The target is a YlxR family protein from Salmonella enterica, possibly a single domain of it: MMAEERQHDERSETGKPGPRRQCAGCAKRDFADDLVRVVLDPADGTLAVDLADSRFGRGAHVHASKDCMQKALRGGFAKVFKSKVEGSVESLGEQLSVRG

The starting design is a 90-residue minibinder: MTKKEKEERKLIIALDYLSGKYDDVNIDPTELLADVAYGVPFDVFLELFKLFKKKDREAFKKYLREEAKEKEFRNNKKDRELYELVMKTQ

Structure prediction before any mutation:
């Protein structure tokens, strides 16, 4: 088949293909590619950002913002993982190299 | 990583999951299936999907039914194609 132009013409809703996930901070849905995936290390309850898109287990998703991370740390991560979590905005931010 | 490399990684993780390598890890098979469905051609996804346990296939169908409640999902061609393919399986 000829390359059918293959163009990405998803103008408004941005046709970024991919599953949607709920942000553990603000509860709004967004494409997983526009969220940060965070996994829980079951051995010590430590949160880790999944930068390599590898899997460590069940993932939570959160916007890369201080507000959403704070809300997720206050309860949203624990709700998704159904367990106590350990972490900080600074630690998650360092793993992302996020400023702000 | 390129898009192709990300897709290959998702496929490898799915195959490792099916082989039992991750039985000691709390993997969400619905999250895994969703990543594969959007990361590989649908016919490849369907062959992998059929290898999952029945309970995991039913959970993924339930996930898609919840997603289809959103107008944004129903209005997206790829989302509709995935929904139809999955609901026709078994």
């Amino acid at each position: 088949m000829m390359a059918e132009e293959r163009q990405h013409d998803e103008r408004s809703e941005t046709g970024k293909p991919g599953p949607r996930r709920q942000c553990a901070g603000c509860a709004k849905r967004d494409f997983a590619d526009d969220l940060v995936r965070v996994v829980l290390d079951p051995a010590d309850g430590t949160l880790a950002v999944d930068l390599a898109d590898s899997r460590f287990g069940r993932g939570a998703h959160v916007h890369a913002s201080k507000d959403c991370m704070q809300k997720a740390l206050r309860g949203g991560f624990a709700k998704v993982f159904k367990s106590k979590v350990e972490g900080s905005v600074e630690s998650l931010g360092e793993q992302l190299s996020v400023r702000g | 990583m390129t898009k192709k490399e990300k897709e290959e990684r998702k496929l490898i993780i799915a195959l490792d999951y099916l082989s039992g390598k991750y039985d000691d890890v709390n993997i969400d098979p619905t999250e895994l299936l969703a990543d594969v469905a959007y990361g590989v051609p649908f016919d490849v996804f369907l062959e992998l999907f059929k290898l999952f346990k029945k309970k995991d296939r039913e959970a993924f169908k339930k996930y898609l039914r919840e997603e289809a409640k959103e107008k944004e999902f129903r209005n997206n061609k790829k989302d509709r194609e995935l929904y139809e393919l999955v609901m026709k399986t078994q």

The site is rich in arginine. The target's strands supply R20, R21, R29 and R37, flanked by a loop from K16 to P19 and another from A52 to G59, which carries F56 and R58. All structures and binding effects here are computed predictions, and experiments might show otherwise.

The binder meets this positive surface with acids: its D28, E31, D35, E67 and D79 form salt bridges with target R58, R37, R21, R29 and R20, respectively. Each step makes one or more swaps in the working design, the best binder so far.

## Step 1: Positions 13 and 27

Swapping I to L at position 13 and I to V at position 27 is predicted to be neutral, and the working design stays as it is. Binder I13 only grazes target R55, and leucine finds no steady partner. Binder I27 brushes target G57 and R58, while valine reaches only G57. These conservative swaps probably have little to disturb.

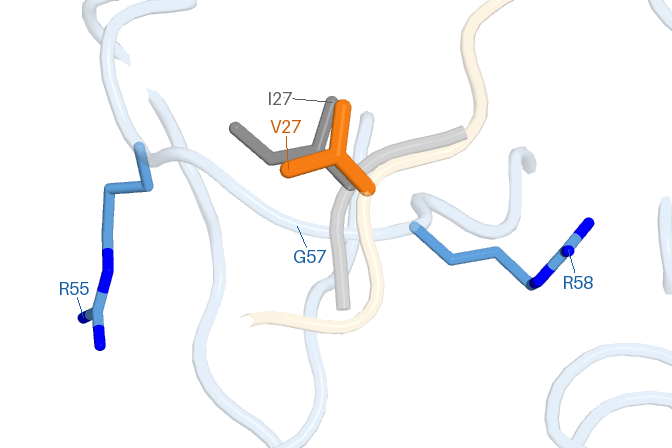
I to V at position 27 near target R55, G57 and R58, with the old side chain gray, the new one orange and target residues blue. Here and below, any dashes link polar atoms that lie close in one sampled model; some don't hold up in repeat predictions, and the text doesn't count them.

## Step 2: Positions 26, 63 and 67

Together, N to P at position 26, Y to V at position 63 and E to Y at position 67 are predicted to be strongly deleterious. Binder N26 shares a backbone hydrogen bond with target R58, binder Y63 hydrogen-bonds to target R21, and binder E67 pairs with target R29. The variant cannot be placed reliably. Losing the hydroxyl at 63 or the charge at 67 could matter, but no swap can be singled out.

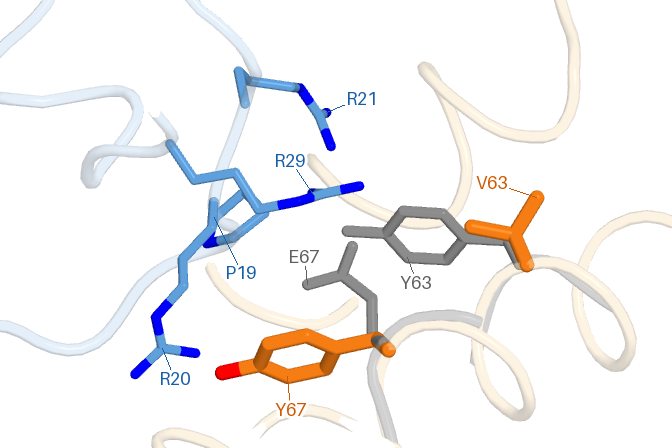
E to Y at position 67 and Y to V at position 63, overlaid on the earlier pose, near target P19, R20, R21 and R29.

## Step 3: Position 31

E to M at position 31 is predicted to be strongly deleterious. Binder E31, in helix 2, ties the site together through a salt bridge with target R37, a backbone hydrogen bond to target R21 and a hydrogen bond to the backbone of target G59. With methionine, no dependable binding arrangement emerges. It has similar reach but no carboxylate, which suggests that the acidic group is what counts.

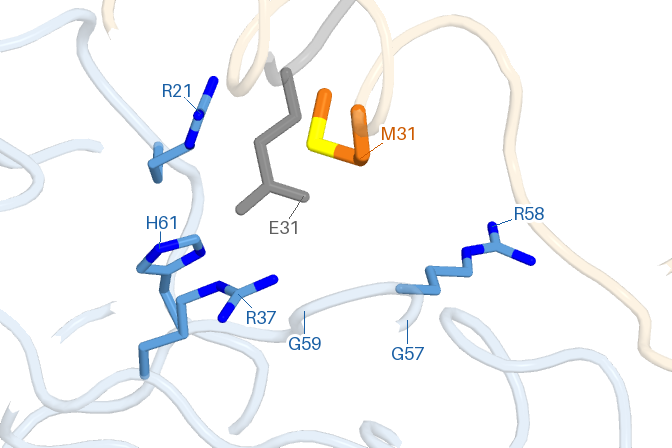
E to M at position 31 among target R21, R37, G57, R58, G59 and H61.

## Step 4: Positions 38, 78 and 79

This step combines Y to L at position 38, K to T at position 78 and D to E at position 79, and is predicted to be strongly deleterious. Binder Y38 lies against target G18 and P19, binder K78 rests on target P17, and binder D79 pairs with target R20. The variant's placement is uncertain. Smaller side chains may cover the proline-rich loop poorly, or the longer acid may fit badly.

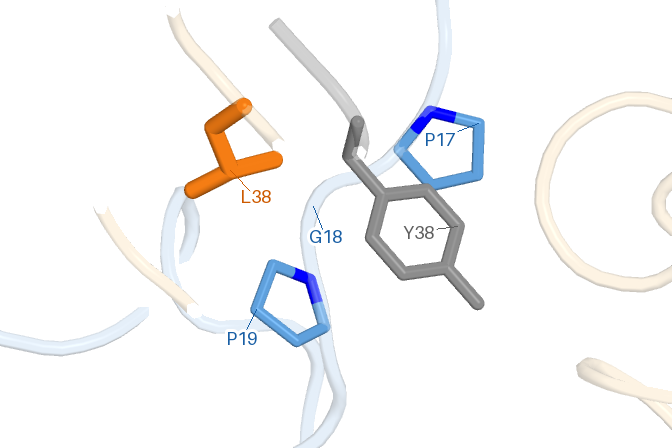
Y to L at position 38 beside target P17, G18 and P19.

## Step 5: Positions 25 and 72

V to E at position 25, paired with E to Y at position 72, is predicted to be deleterious. Binder V25 skims target F56 and G57, and binder E72 just reaches target R20. The new contacts cannot be read with confidence. Putting charge beside an aromatic ring and removing it beside an arginine are both plausible costs.

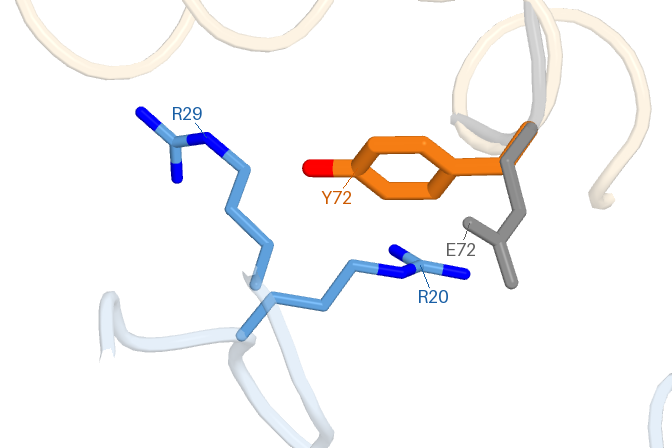
E to Y at position 72, overlaid on the earlier pose, near target R20 and R29.

## Step 6: Positions 25 and 73

Changing V to M at position 25 and F to H at position 73 is predicted to be deleterious. The original contacts are light, binder V25 with target F56 and G57 and binder F73 with target R20, and the variant has no trustworthy pose. These contacts do not explain the loss.

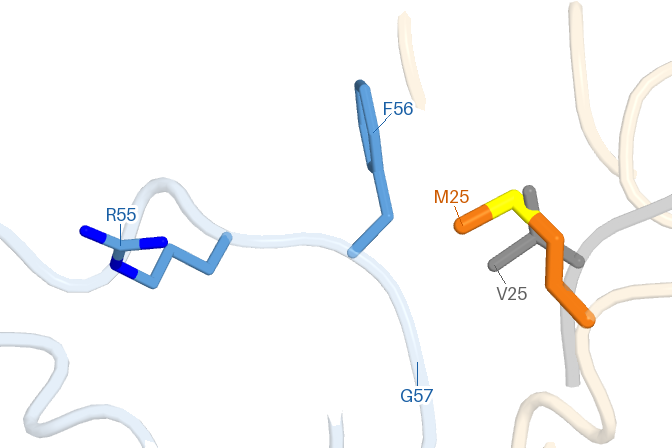
V to M at position 25 beside target R55, F56 and G57.

## Step 7: Position 28

On its own, D to Q at position 28 is predicted to be deleterious. Binder D28 lies against target R58 and forms a salt bridge with it, whereas glutamine leaves the complex poorly defined. A longer, uncharged side chain probably complements the arginine less well.

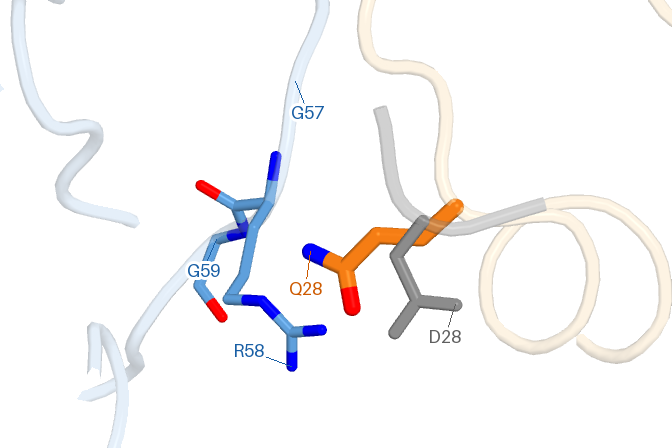
D to Q at position 28 beside target G57, R58 and G59.

## Step 8: Position 38

The swap of Y to H at position 38 is predicted to be deleterious. Binder Y38 covers target G18 and P19, and the histidine variant lacks a reliable placement. Glycine and proline offer a good seat for a broad aromatic ring, which the smaller, more polar histidine may fill poorly.

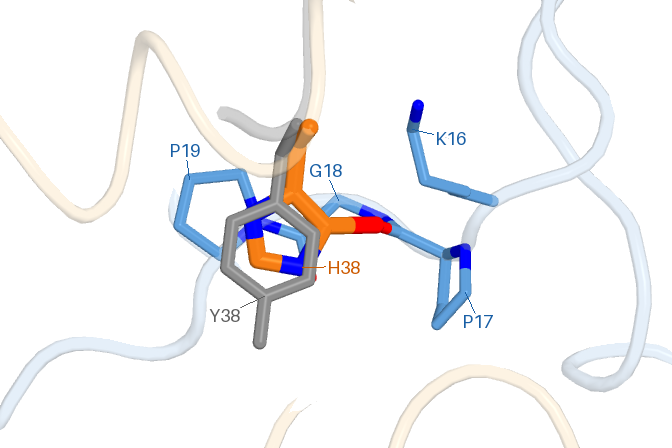
Y to H at position 38 along target K16, P17, G18 and P19.

## Step 9: Position 70

E to Y at position 70 is predicted to be strongly beneficial, and it enters the working design. Binder E70, in a loop, has no steady partner, but tyrosine settles against target R29. Aromatic rings pair well with arginine's flat, charged end, which may explain the gain. Elsewhere, binder K3 and I13 now meet target E13 and F56, respectively, although binder D35 comes near the like-charged target D53.

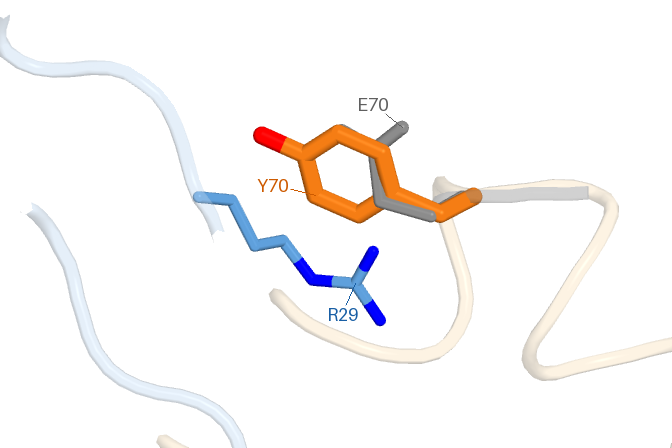
E to Y at position 70 beside target R29, with the old binder overlaid on the new pose.

## Step 10: Positions 13, 39 and 82

As a group, I to M at position 13, G to L at position 39 and L to F at position 82 are predicted to be deleterious. Binder residue 13 stays on target F56, position 39 trades a light touch on target T14 for one on target E10, and position 82 gains contact with target R11. The binder shifts, picking up contacts with target F56, R58 and H61 while its A37 and Y38 let go of target K16. Added bulk may force this rearrangement.

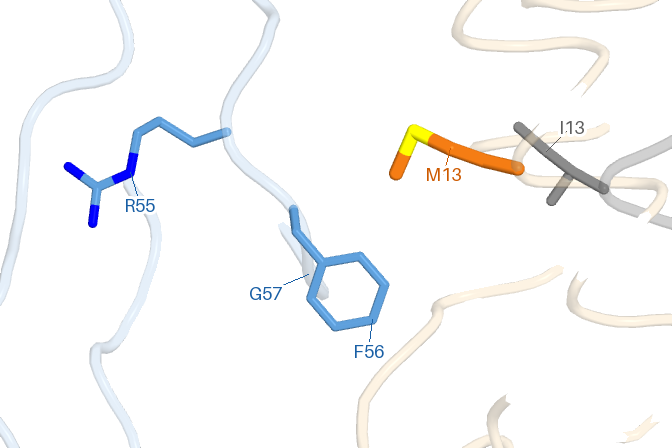
I to M at position 13 near target R55, F56 and G57.

## Step 11: Positions 1, 34 and 73

Combining M to Q at position 1, A to L at position 34 and F to L at position 73 is predicted to be strongly deleterious. Binder M1 has no stable contact, binder A34 grazes target P19 and R21, and binder F73 grazes target R20 and R29. The variant cannot be positioned confidently, so crowding by leucine at 34 is only a possible cause.

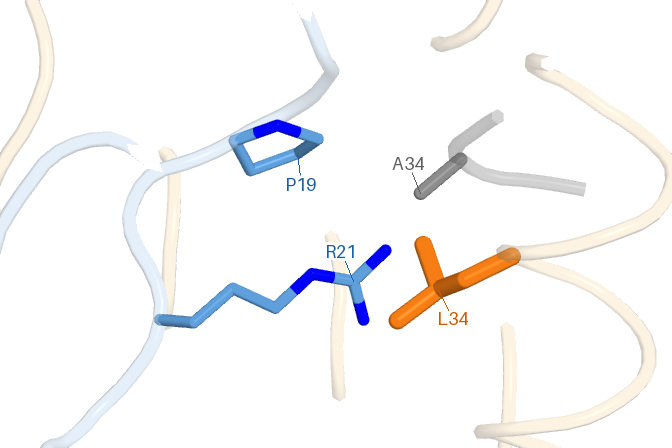
A to L at position 34 near target P19 and R21.

## Step 12: Positions 26 and 27

N to P at position 26 and I to A at position 27 are jointly predicted to be beneficial, and both are carried forward. In this comparison, position 26 goes from a backbone hydrogen bond with target R58 to light contact with target G57 and R58. Position 27, previously marginal, now makes a backbone hydrogen bond to target R58 and rests on target F56.

Binder Y17 and V25 also close around that ring, although binder D28 loses its salt bridge. A stiffer, less bulky loop may wrap target F56 better. The same proline appears in step 2, so it is tolerated in at least some company.

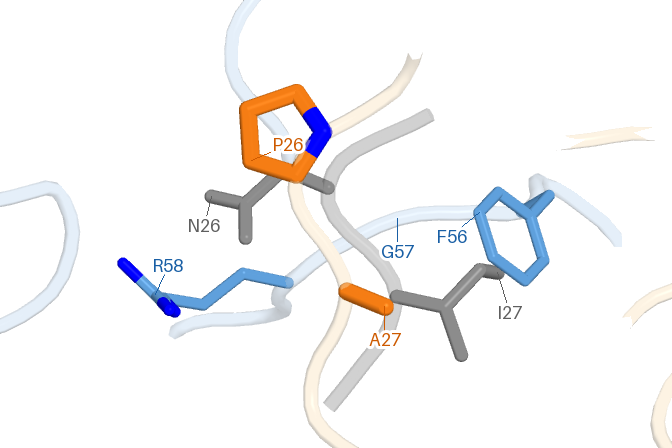
N to P at position 26 and I to A at position 27 beside target F56, G57 and R58.

## Step 13: Positions 41, 51 and 70

The set of P to D at position 41, L to K at position 51 and Y to E at position 70 is predicted to be deleterious. Position 41 loses a faint contact with target K16, and position 51 has no steady partner either way. Position 70 releases target R29, as does binder E72, and binder Y38 loses a hydrogen bond to target R20. Undoing step 9 probably contributes, though the other swaps may too.

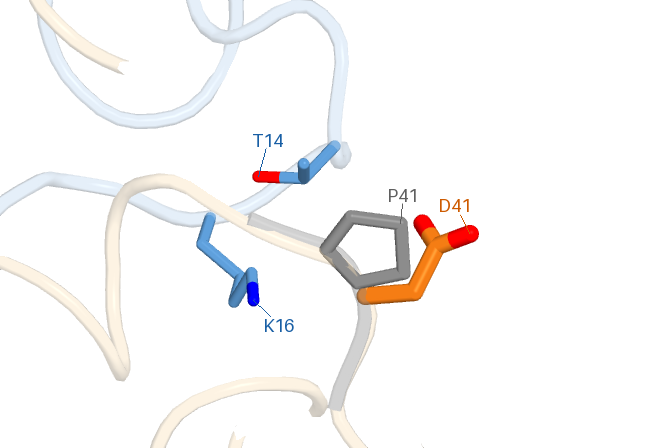
P to D at position 41 near target T14 and K16.

## Step 14: Positions 25 and 37

Swapping V to E at position 25 and A to S at position 37 is predicted to be deleterious. Glutamate still lies against target F56, but serine only brushes target K16, where alanine makes a backbone hydrogen bond. Binder A27 also loses its bond to target R58, and new contacts with target D33 and S54 apparently do not compensate. As in step 5, an acid may be a poor neighbor for the ring.

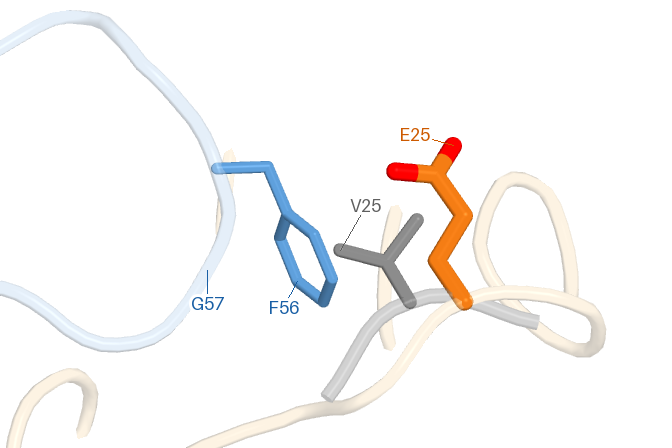
V to E at position 25 beside target F56 and G57.

## Step 15: Position 82

Made alone, L to F at position 82 is predicted to be strongly deleterious. Neither residue holds a steady target contact, yet the pose moves. Binder A37 loses its bond to target K16, and binder Y38 parts from target P17 and R20. The larger ring may disturb packing around binder helix 6, which would also fit the shift in step 10.

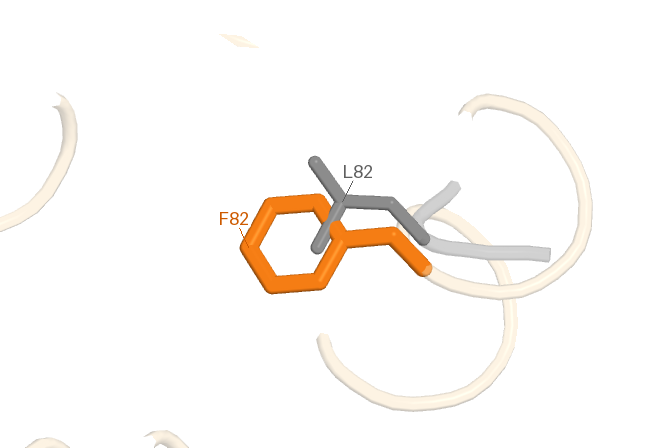
L to F at position 82, with no target residue close enough to draw.

## Step 16: Positions 13, 23 and 78

Together, I to M at position 13, D to K at position 23 and K to R at position 78 are predicted to be beneficial, and all join the working design. Position 13 moves from target F56 to target S54 and R55, while position 23 remains without a steady partner. Arginine at 78 keeps contact with target K16 despite their like charges. Binder E31 gains packing against target R21, but binder A37, Y38 and V40 lose contacts with target K16.

These mixed changes do not clearly explain the gain. Methionine at 13 also appears in step 10, and neither step isolates its effect.

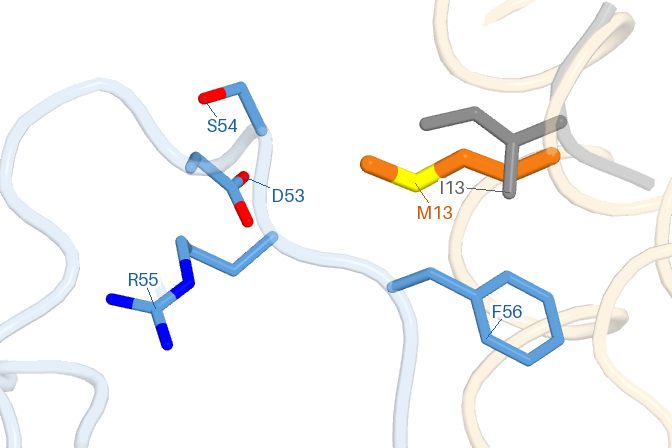
I to M at position 13 near target D53, S54, R55 and F56.

## Step 17: Positions 9 and 27

R to K at position 9, with A to F at position 27, is predicted to be strongly deleterious. Lysine keeps arginine's contact with target S54 and adds a hydrogen bond to the backbone of target A52. Phenylalanine still meets target F56, but the backbone bond to target R58 disappears. Binder M13 also leaves target R55, and binder Y38 loses its bond to target R20. The bulky ring may distort the binder's loop, though the swaps are not tested apart.

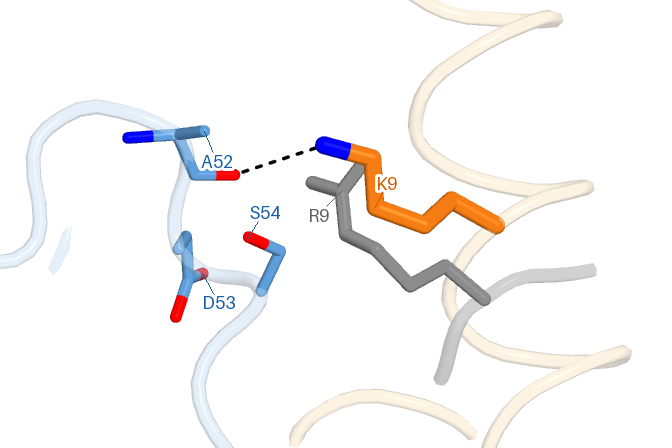
R to K at position 9 near target A52, D53 and S54.

## The resulting design

The best design comes from step 16: MTKKEKEERKLIMALDYLSGKYKDVPADPTELLADVAYGVPFDVFLELFKLFKKKDREAFKKYLREEAKYKEFRNNKRDRELYELVMKTQ

It carries M13, K23, P26, A27, Y70 and R78 as changes from the start, and is predicted to bind far better, with a confidently modelled interface.

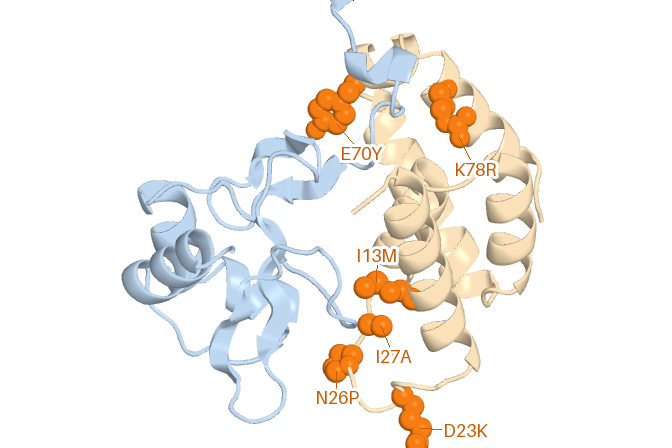
The final complex, with the target pale blue, the binder pale orange and side chains that differ from the start as orange spheres.

## What the target wants

The predictions favor acids facing the target's arginines. The clearest case is binder E31 against target R37. Binder D35 pairs with target R21, and binder E67, E72 and D79 serve target R20 and R29. Aspartate is preferred to glutamine at position 28, although its salt bridge does not persist.

They also favor tyrosine at binder position 38, over target P17 to P19, and at position 70, against target R29, the only gain traced to a single swap. Target F56 appears to want nonpolar surroundings, supplied by binder Y17, Y22, V25 and A27, with the binder's compact P26 and A27 hydrogen-bonding through their backbone to target R58 in the final model.

The predictions argue against removing the acid at binder position 31, shrinking the ring at 38, or placing phenylalanine at 82, even though that position has no steady target contact in the working design. More tentatively, since those swaps come in groups, they disfavor an acid or methionine at 25, replacing phenylalanine at 73, and added bulk at 27, 34 or 39.